# A minibinder for a Rheinheimera NTP-binding protein

A surface that mixes greasy and charged groups poses an awkward problem: a binder must cover the first without stranding the second away from water. This site, on an NTP-binding protein from an unclassified Rheinheimera, is such a surface, with helices rich in leucine, valine and alanine bordered by aspartate-bearing loops. All structures and outcomes here were predicted by a model rather than measured, and real binding may differ.

The target sequence was: MLEIKQQGATVEFSGELNCNTVVKHWPFKLLDTLPKQAEFNLGKLRHVDTAGLAWLLQQLAQANKKGIVLRFTQMPTQLRNLAAVSDVLPLLPTD

The 93-residue starting binder was: MSEEERRELERRRDRLGPRILALFARYARRRGDSAEVIEYAGEAAFAIALPPGPPSEEVVEVVRELYRRLVRPEDDTEEDRRELEEILRELLQ

Co-folded model of the target and the binder:
């Protein structure tokens, strides 16, 4: 189960971000309503697979196209490790 | 699909997904972290991760086409081509 909640410029993700849950959020309409500086808080994600990571990368690319400066905060260790072995960790907008 | 088949698909995605992302990420770093390259890496990972059942030659060709569109001929390296073909070989096993 994946839950997504927006409070102002912060979008909070909780649960699982994977191949089964990301399909419901393609396209991700919430991105159209974000301010020019926004944050994905990832601290409550329990598990992310490669499809979930790919989905996050696509949201980053879309935010950049819209002129939104997007940050990822509170990245769980499991997601950080996945990003590291996928060689994309340096590309993510942490801190 | 049986539960054992589903678990095997998940293992394959966990094994091969990071490798395809890393391949495109290395290319992105050589080009200066282009947003386009990141987007294409995401599409390649989706192509591997989302289809139910074993990947087909059609899936393999989609990944090859993404590589051809992203990687300029002057930037194409033998190492990257070998890694791509190794990943694609494993997909069809």
């Amino acid at each position: 189960m994946l839950e997504i909640k927006q409070q102002g410029a912060t979008v909070e993700f909780s649960g699982e971000l994977n191949c089964n849950t990301v399909v419901k959020h393609w396209p991700f309409k919430l991105l159209d309503t974000l301010p020019k500086q926004a944050e994905f808080n990832l601290g409550k994600l329990r598990h992310v697979d490669t499809a979930g990571l790919a989905w996050l990368l696509q949201q980053l690319a879309q935010a950049n196209k819209k002129g939104i400066v997007l940050r990822f905060t509170q990245m769980p260790t499991q997601l950080r490790n996945l990003a590291a072995v996928s060689d994309v960790l340096p590309l993510l907008p942490t801190d | 699909m049986s539960e054992e088949e589903r678990r095997e698909l998940e293992r394959r995605r966990d094994r091969l997904g990071p490798r395809i992302l890393a391949l495109f990420a290395r290319y992105a770093r050589r080009r200066g972290d282009s947003a386009e390259v990141i987007e294409y890496a995401g599409e390649a990972a989706f192509a591997i991760a989302l289809p139910p059942g074993p990947p087909s030659e059609e899936v393999v060709e989609v990944v090859r086409e993404l590589y051809r569109r992203l990687v300029r001929p002057e930037d194409d390296t033998e190492e990257d081509r070998r890694e791509l073909e190794e990943i694609l070989r494993e997909l069809l096993q």

Mutations always refer to the binder, and each round was built on the running best and compared with it.

## Round 1: Ala22Ser/Ile38Thr

Ala22, in the binder's first helix, lay against target Ser86 and shared a backbone hydrogen bond with it. Ile38, in the second helix, packed on target Leu57 and Leu91. In the model, Ala22Ser/Ile38Thr left binding about where it was, so the starting design stayed.

Ser22 kept the backbone bond and added a hydrogen bond to target Asp87, which lost its salt bridge to binder Arg29. Thr38 reached only Leu57. A polar gain may have cancelled a hydrophobic loss.

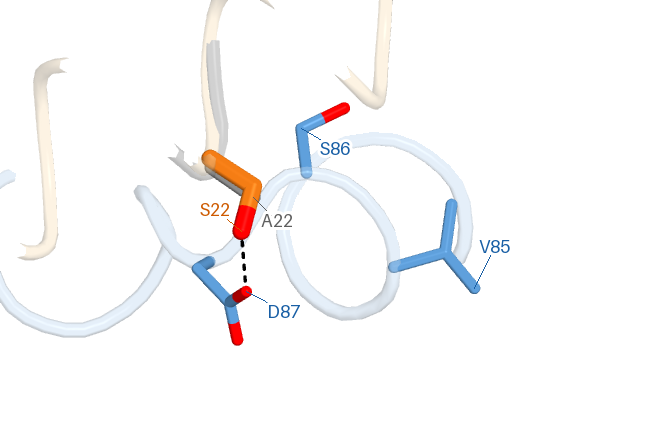
Ala22Ser beside target Val85, Ser86 and Asp87, with the old side chain gray, the new one orange and target residues blue. Throughout, dashed lines are the polar contacts of just the one model drawn; the description keeps to bonds found in a majority of the models.

## Round 2: Arg13His/Asp14Glu

In the first helix, Arg13 rested on target Cys19 and Asp14 grazed target Asp49. Under Arg13His/Asp14Glu, predicted binding was essentially unaffected, and neither was kept.

Neither new side chain found a steady partner, but binder Pro51 settled onto Cys19, perhaps compensating for the arginine.

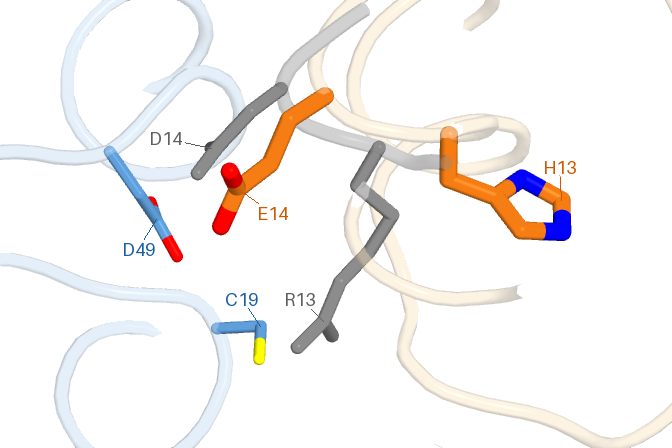
Arg13His/Asp14Glu near target Cys19 and Asp49.

## Round 3: Ala22Glu

This mutation replaced the alanine that sat backbone to backbone with target Ser86. The Ala22Glu form was predicted to perform worse than the running best and was dropped.

The model could not place it with confidence, so there were no contacts to read. A long acidic side chain probably suited neither the close approach nor the charge of target Asp87.

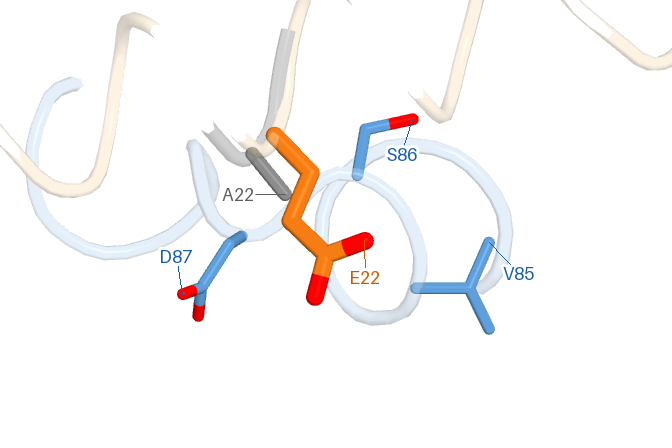
Ala22Glu with target Val85, Ser86 and Asp87.

## Round 4: Ala22Thr/Arg29Asn/Phe46Asn

Ala22 met target Ser86, Arg29 held target Asp87 by a salt bridge and a bond to its backbone, and Phe46, in the second helix, lay across target Ala54, Trp55 and Gln58. The predicted binding outlook for the three mutations was negative, and they were discarded.

No reliable pose emerged. Branching at position 22, loss of the charge pair and loss of the aromatic ring could each have contributed.

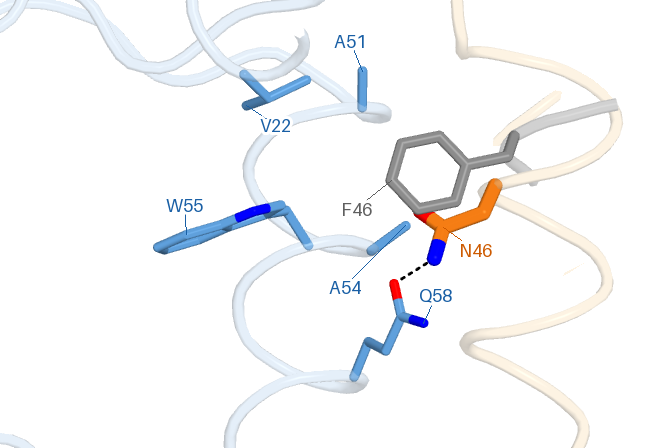
Phe46Asn with target Val22, Ala51, Ala54, Trp55 and Gln58.

## Round 5: Ala22Ser

Here the alanine against target Ser86 became serine, with Ile38 left alone. This binder was expected to bind more avidly, and it became the running best.

Ser22 again kept the backbone bond and hydrogen-bonded to target Asp87, whose salt bridge passed from binder Arg29 to Arg26. Binder Ile38 gained target Leu60, and binder Glu39 gained target Ala61. A hydroxyl seemed small enough for the gap while offering the carboxylate a donor. By comparison, Ile38Thr had probably offset this benefit in round 1.

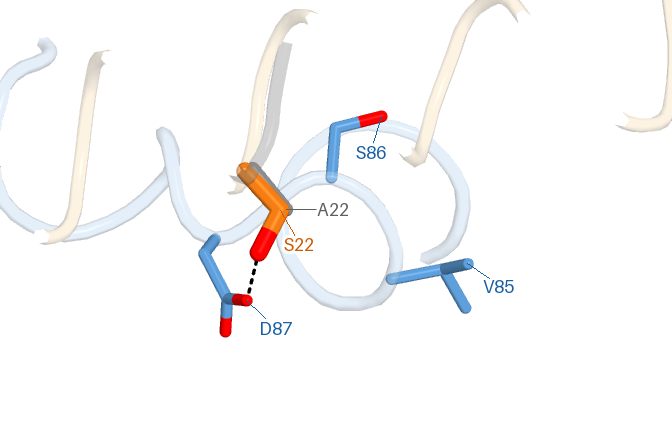
Ala22Ser next to target Val85, Ser86 and Asp87.

## Round 6: Gly42Asp/Phe46Asn

Gly42, in the second helix, skimmed target Ala54, Leu57 and Gln58, while Phe46 covered target Trp26, Ala54, Trp55 and Gln58. With Gly42Asp/Phe46Asn, predicted affinity fell sharply, and the pair was set aside.

Again the pose was uncertain. Facing a largely nonpolar patch with a carboxylate and an amide would plausibly cost both packing and hydration, though their shares could not be separated.

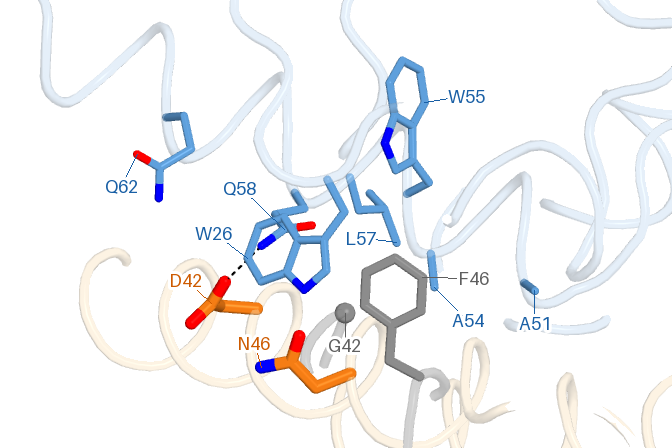
Gly42Asp/Phe46Asn facing target Trp26, Ala54, Trp55, Leu57 and Gln58.

## Round 7: Pro18Arg/Ala35Phe

Pro18, within the first helix, packed on target Ser86, and Ala35, early in the second, only brushed target Asn64. In the model, Pro18Arg/Ala35Phe made the binder far better at binding, and both were carried forward.

Arg18 lay on target Thr50 and Leu82, and Phe35 on target Leu60 and Asn64. Binder Asp14 now hydrogen-bonded with Thr50, despite sitting near the like charge of target Asp49, while binder Glu39 and Phe46 lost contacts with target Gln58. Replacing proline restores a backbone NH and may have let the helix seat better, and the new ring added nonpolar contact. Neither mutation was tested alone.

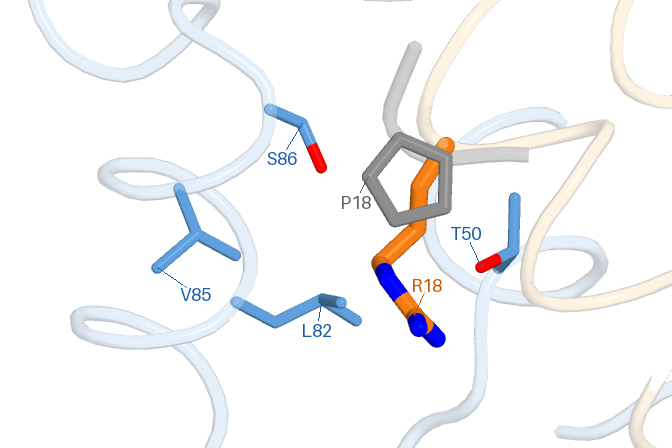
Pro18Arg among target Thr50, Leu82, Val85 and Ser86.

## Round 8: Tyr27Phe/Ser34Glu/Glu43Gln

Tyr27, in the first helix, had no steady target contact. In the second, Ser34 and Glu43 lightly touched target Leu91 and Gln58, respectively. Under these mutations, predicted binding was better, and all three joined the running best.

Glu34 packed on Leu91, presumably through its methylenes, while Phe27 stayed out of contact and Gln43 remained marginal. Binder Phe46 regained Gln58, but binder Ala25 left target Val88 and the salt bridge from binder Arg26 to target Asp87 disappeared. These mixed changes did not clearly explain the gain.

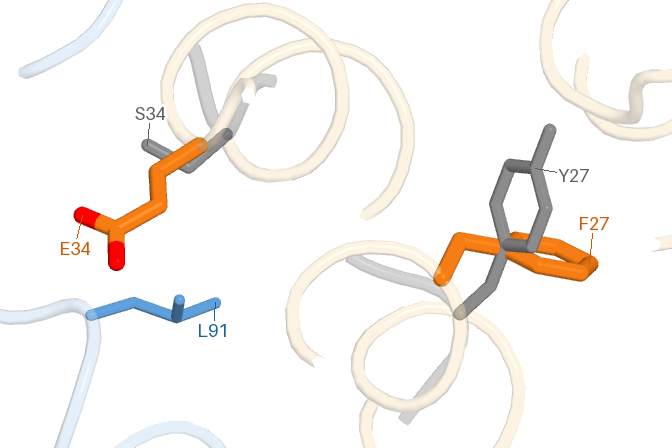
Tyr27Phe/Ser34Glu with target Leu91.

## Round 9: Val37Glu/Ile38Leu/Gly42Ser

Along the second helix, Val37 grazed target Leu91, Ile38 spanned target Leu57, Leu60 and Leu91, and Gly42 skimmed target Ala54, Leu57 and Gln58. This form was predicted to perform far worse than the running best and was not kept.

Ser42 packed on the residues glycine had skimmed and hydrogen-bonded to Gln58, but Glu37, Leu38 and binder Ala28 all lost Leu91, and binder Phe46 lost Gln58. Uncovering Leu91 may have mattered, although no single mutation could be blamed. New hydrogen bonds were evidently no guarantee of improvement.

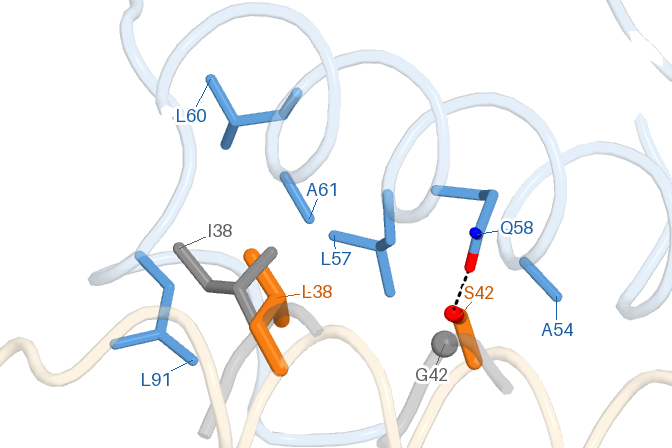
Ile38Leu/Gly42Ser against target Ala54, Leu57, Gln58, Leu60 and Leu91.

## Round 10: Ser56Thr

Ser56, in the third helix, made no steady contact with the target. The predicted outlook for Ser56Thr was neutral, and serine stayed.

Threonine made none either, so its extra methyl presumably had nothing to act on.

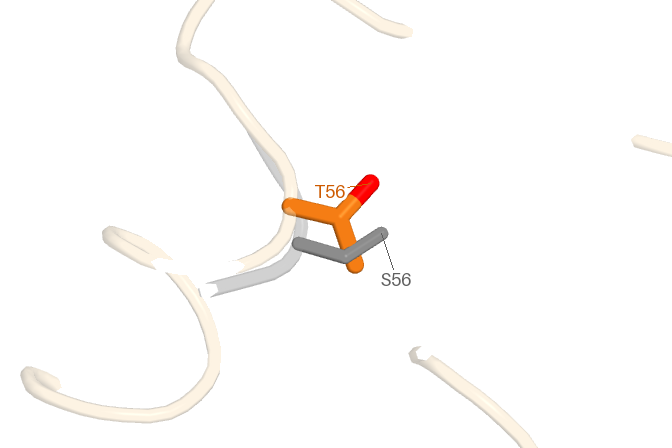
Ser56Thr, with no target residue close enough to draw.

## Round 11: Glu34Lys/Gln43Glu/Arg69Gly

Glu34 rested on target Leu91, Gln43 just reached target Gln58, and Arg69, in the third helix, had no lasting target partner. The mutated binder was expected to bind about as avidly as the running best, which was retained.

Lys34 still packed on Leu91, though binder Ala28 no longer did. Glu43 remained marginal and Gly69 out of contact. Tolerance of the charge reversal suggested that position 34 worked through its aliphatic stem.

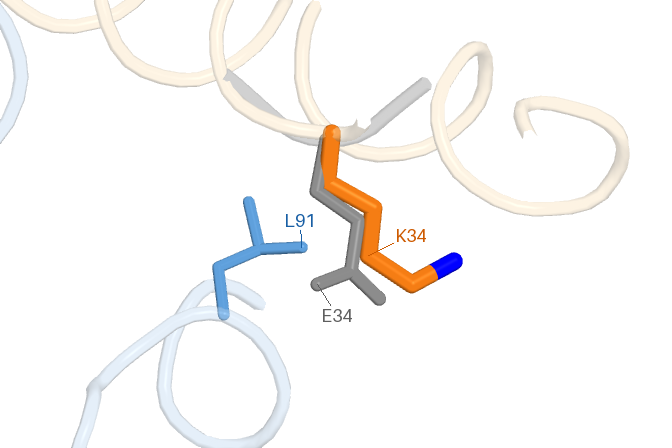
Glu34Lys beside target Leu91.

## Round 12: Pro54Glu

Pro54 sat in the loop after the second helix, without a steady target contact. Predicted affinity was maintained with Pro54Glu, which was not adopted.

The glutamate also found no partner, consistent with a position outside the interface.

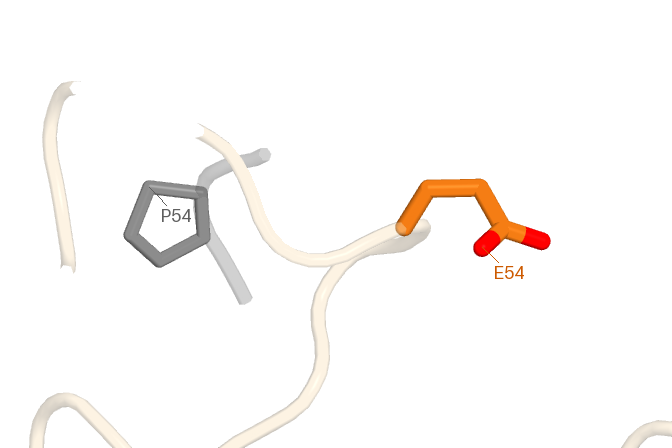
Pro54Glu, with the old binder laid onto the new pose and no target residue near enough to show.

## Round 13: Arg18Gln/Ile38Ala/Ala49Ser

Arg18 packed on target Thr50 and Leu82, Ile38 on target Leu57, Leu60 and Leu91, and binder Ala49, at the end of the second helix, on target Thr50 and Ala51. In the model, the trio left binding no better or worse, and the running best stood.

Gln18 kept both of arginine's partners, suggesting that reach mattered more than charge. Ala38 retained only Leu57 and Ser49 only Ala51, and several contacts elsewhere lapsed. The contacts did not explain why so much lost packing cost so little, but Ile38 was apparently dispensable in this combination.

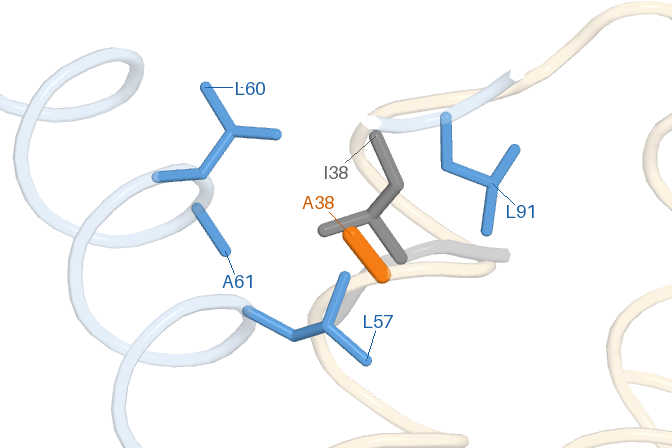
Ile38Ala with target Leu57, Leu60, Ala61 and Leu91.

## Round 14: Glu10Leu/Gln43Glu

Glu10, in the first helix, leaned on target Cys19, and Gln43 brushed target Gln58. Under Glu10Leu/Gln43Glu, computed binding was about the same, so neither was kept.

Leu10 only grazed Cys19, and Glu43 behaved like glutamine. Both positions seemed too peripheral for these swaps to matter.

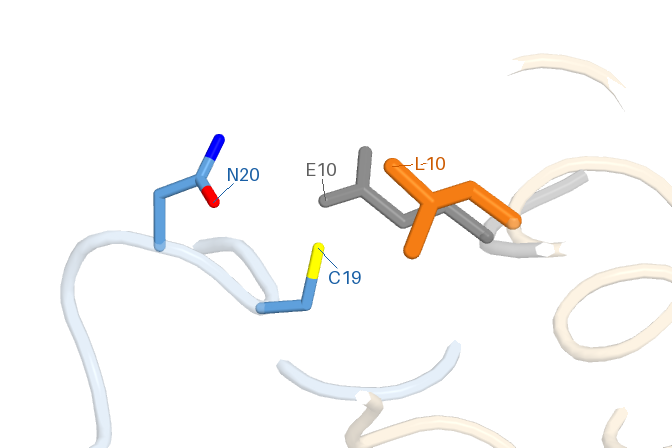
Glu10Leu near target Cys19 and Asn20.

## Round 15: Arg18Asn/Gly42Met/Ala45Ile

Arg18 lay on target Thr50 and Leu82. In the second helix, Gly42 and Ala45 both lightly touched target Ala54, with Gly42 also near target Leu57 and Gln58. This form was predicted to perform far worse than the running best and was dropped.

Asn18 abandoned arginine's partners and hydrogen-bonded to target Ser86. Met42 packed on target Trp26, Ala54 and Gln58, and Ile45 on target Thr50 and Ala51, while binder Phe46 lost Ala54 and binder Asp14 stopped packing on Thr50. Shortening position 18 while adding bulk at both other positions may have unsettled the fit.

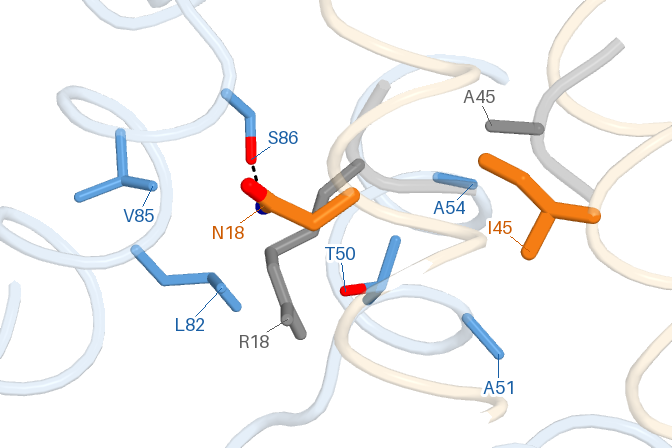
Arg18Asn/Ala45Ile with target Thr50, Ala51, Ala54, Leu82 and Ser86.

## Round 16: Arg6Ser/Asp14Asn/Arg18Tyr

In the first helix, Arg6 had no steady target contact, Asp14 packed on and hydrogen-bonded with target Thr50 near target Asp49, and Arg18 spanned Thr50 and target Leu82. The predicted outlook for the three mutations was negative, and none was retained.

Asn14 kept the hydrogen bonds and removed the like-charge pairing, but no longer packed on Thr50. Tyr18 moved onto target Val85. As in round 15, leaving Thr50 and Leu82 accompanied a decline, making position 18 a plausible but unproven cause.

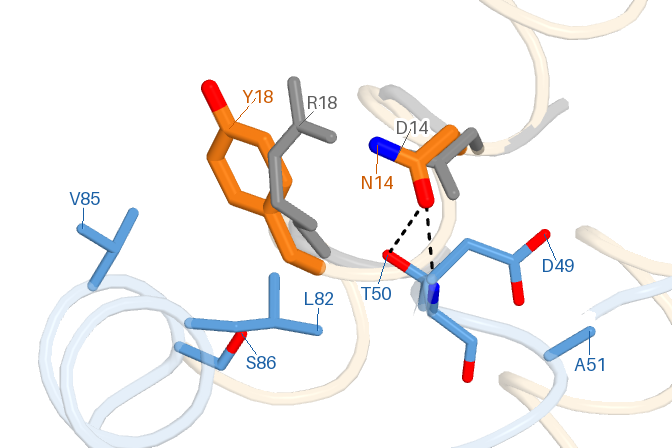
Asp14Asn/Arg18Tyr with target Asp49, Thr50, Leu82 and Val85.

## Round 17: Gly17Ala/Phe35Ser/Gln43Arg

Gly17, in the first helix, grazed target Thr50, Phe35 covered target Leu60 and Asn64, and Gln43 brushed target Gln58. The resulting binder was expected to bind about as avidly as the running best and did not replace it.

Ser35 lost the ring's contacts, while Ala17 packed on Thr50 and Arg43 on Gln58. Either those gains compensated, or Phe35 had contributed little in round 7.

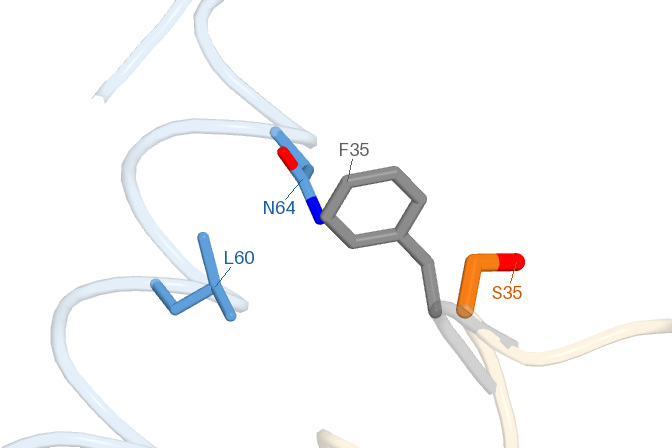
Phe35Ser opposite target Leu60 and Asn64.

## Round 18: Gly42Tyr/Phe46Leu

Gly42 skimmed target Ala54, Leu57 and Gln58, and Phe46, a turn away, packed on target Val22, Ala54, Trp55 and Gln58. Predicted affinity held steady with Gly42Tyr/Phe46Leu, and the running best was unchanged.

Tyr42 spread over target Ala54, Leu57, Gln58 and Ala61, while Leu46 met target Trp26, Ala51 and Ala54. Position 42 could therefore accept a large residue, perhaps because the smaller neighbour made room and the patch stayed covered.

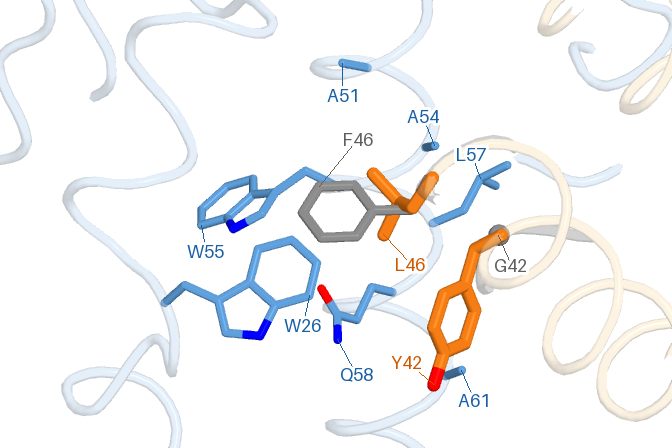
Gly42Tyr/Phe46Leu over target Trp26, Ala51, Ala54, Trp55, Leu57 and Gln58.

## Round 19: Glu10Tyr/Ala28Trp/Ala49Glu

Glu10 touched target Cys19, Ala28 in the first helix touched target Leu91, and binder Ala49 lay on target Thr50 and Ala51. In the model, these mutations left the binder worse at binding, and they were discarded.

Tyr10 hydrogen-bonded to target Asp49, and Trp28 packed on target Pro90 and Leu91. Binder Glu49 kept alanine's contacts but brought another negative charge near Asp49, while binder Asp14 and Leu50 lost their packing on target Thr50 and Cys19, respectively. Repulsion was a plausible cause, although the added aromatic bulk could not be excluded.

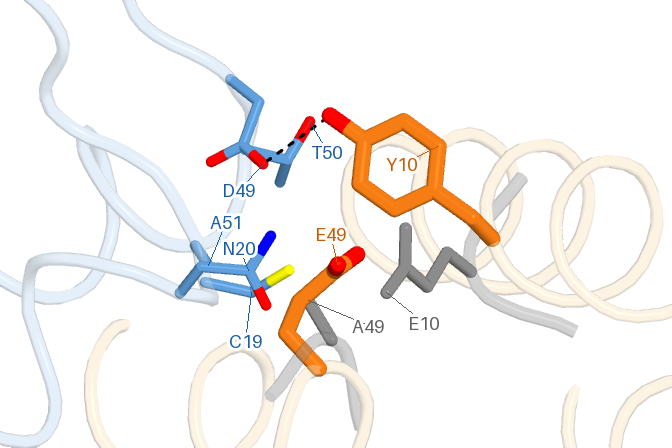
Glu10Tyr/Ala49Glu with target Cys19, Asp49, Thr50 and Ala51.

## The overall best design

The best design came from round 8 and carried Pro18Arg/Ala22Ser/Tyr27Phe/Ser34Glu/Ala35Phe/Glu43Gln. It was predicted to bind far better than the start, with a confidently modelled interface.

Its sequence was: MSEEERRELERRRDRLGRRILSLFARFARRRGDEFEVIEYAGQAAFAIALPPGPPSEEVVEVVRELYRRLVRPEDDTEEDRRELEEILRELLQ

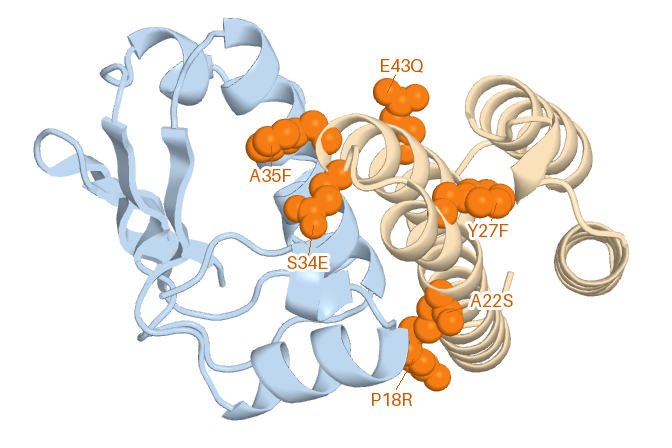
The whole final complex, with the target pale blue, the binder pale orange and the side chains that differ from the start as orange spheres.

## What this target wants from a binder

On the binder's first helix, the predictions favored serine at position 22, small enough to preserve the backbone bond to target Ser86 and able to hydrogen-bond to target Asp87. It was the only improvement isolated to one mutation. They also favored a long, flexible arginine or glutamine at 18 to reach target Thr50 and Leu82, beside hydrogen bonds from Asp14 to Thr50. Binder Leu21, never varied, packed on target Leu53, Ser86 and Val88.

On the second helix, they favored nonpolar cover. Binder Ile38 and Phe35 lay over the target's Leu57, Leu60 and Leu91 patch, though each could be shrunk in some combination, and position 34 accepted a long side chain of either charge. The surface around target Ala54 suited either Gly42 with Phe46 or Tyr42 with Leu46. Binder Glu39, also unvaried, supplied a salt bridge to target Lys65.

The clearest single thing to avoid was glutamate at 22. With less certainty, since they came in combinations, the predictions also disfavored asparagine at 46, asparagine or tyrosine at 18, aspartate, serine or methionine at 42 in the settings tried, and a further acid at binder position 49, next to target Asp49.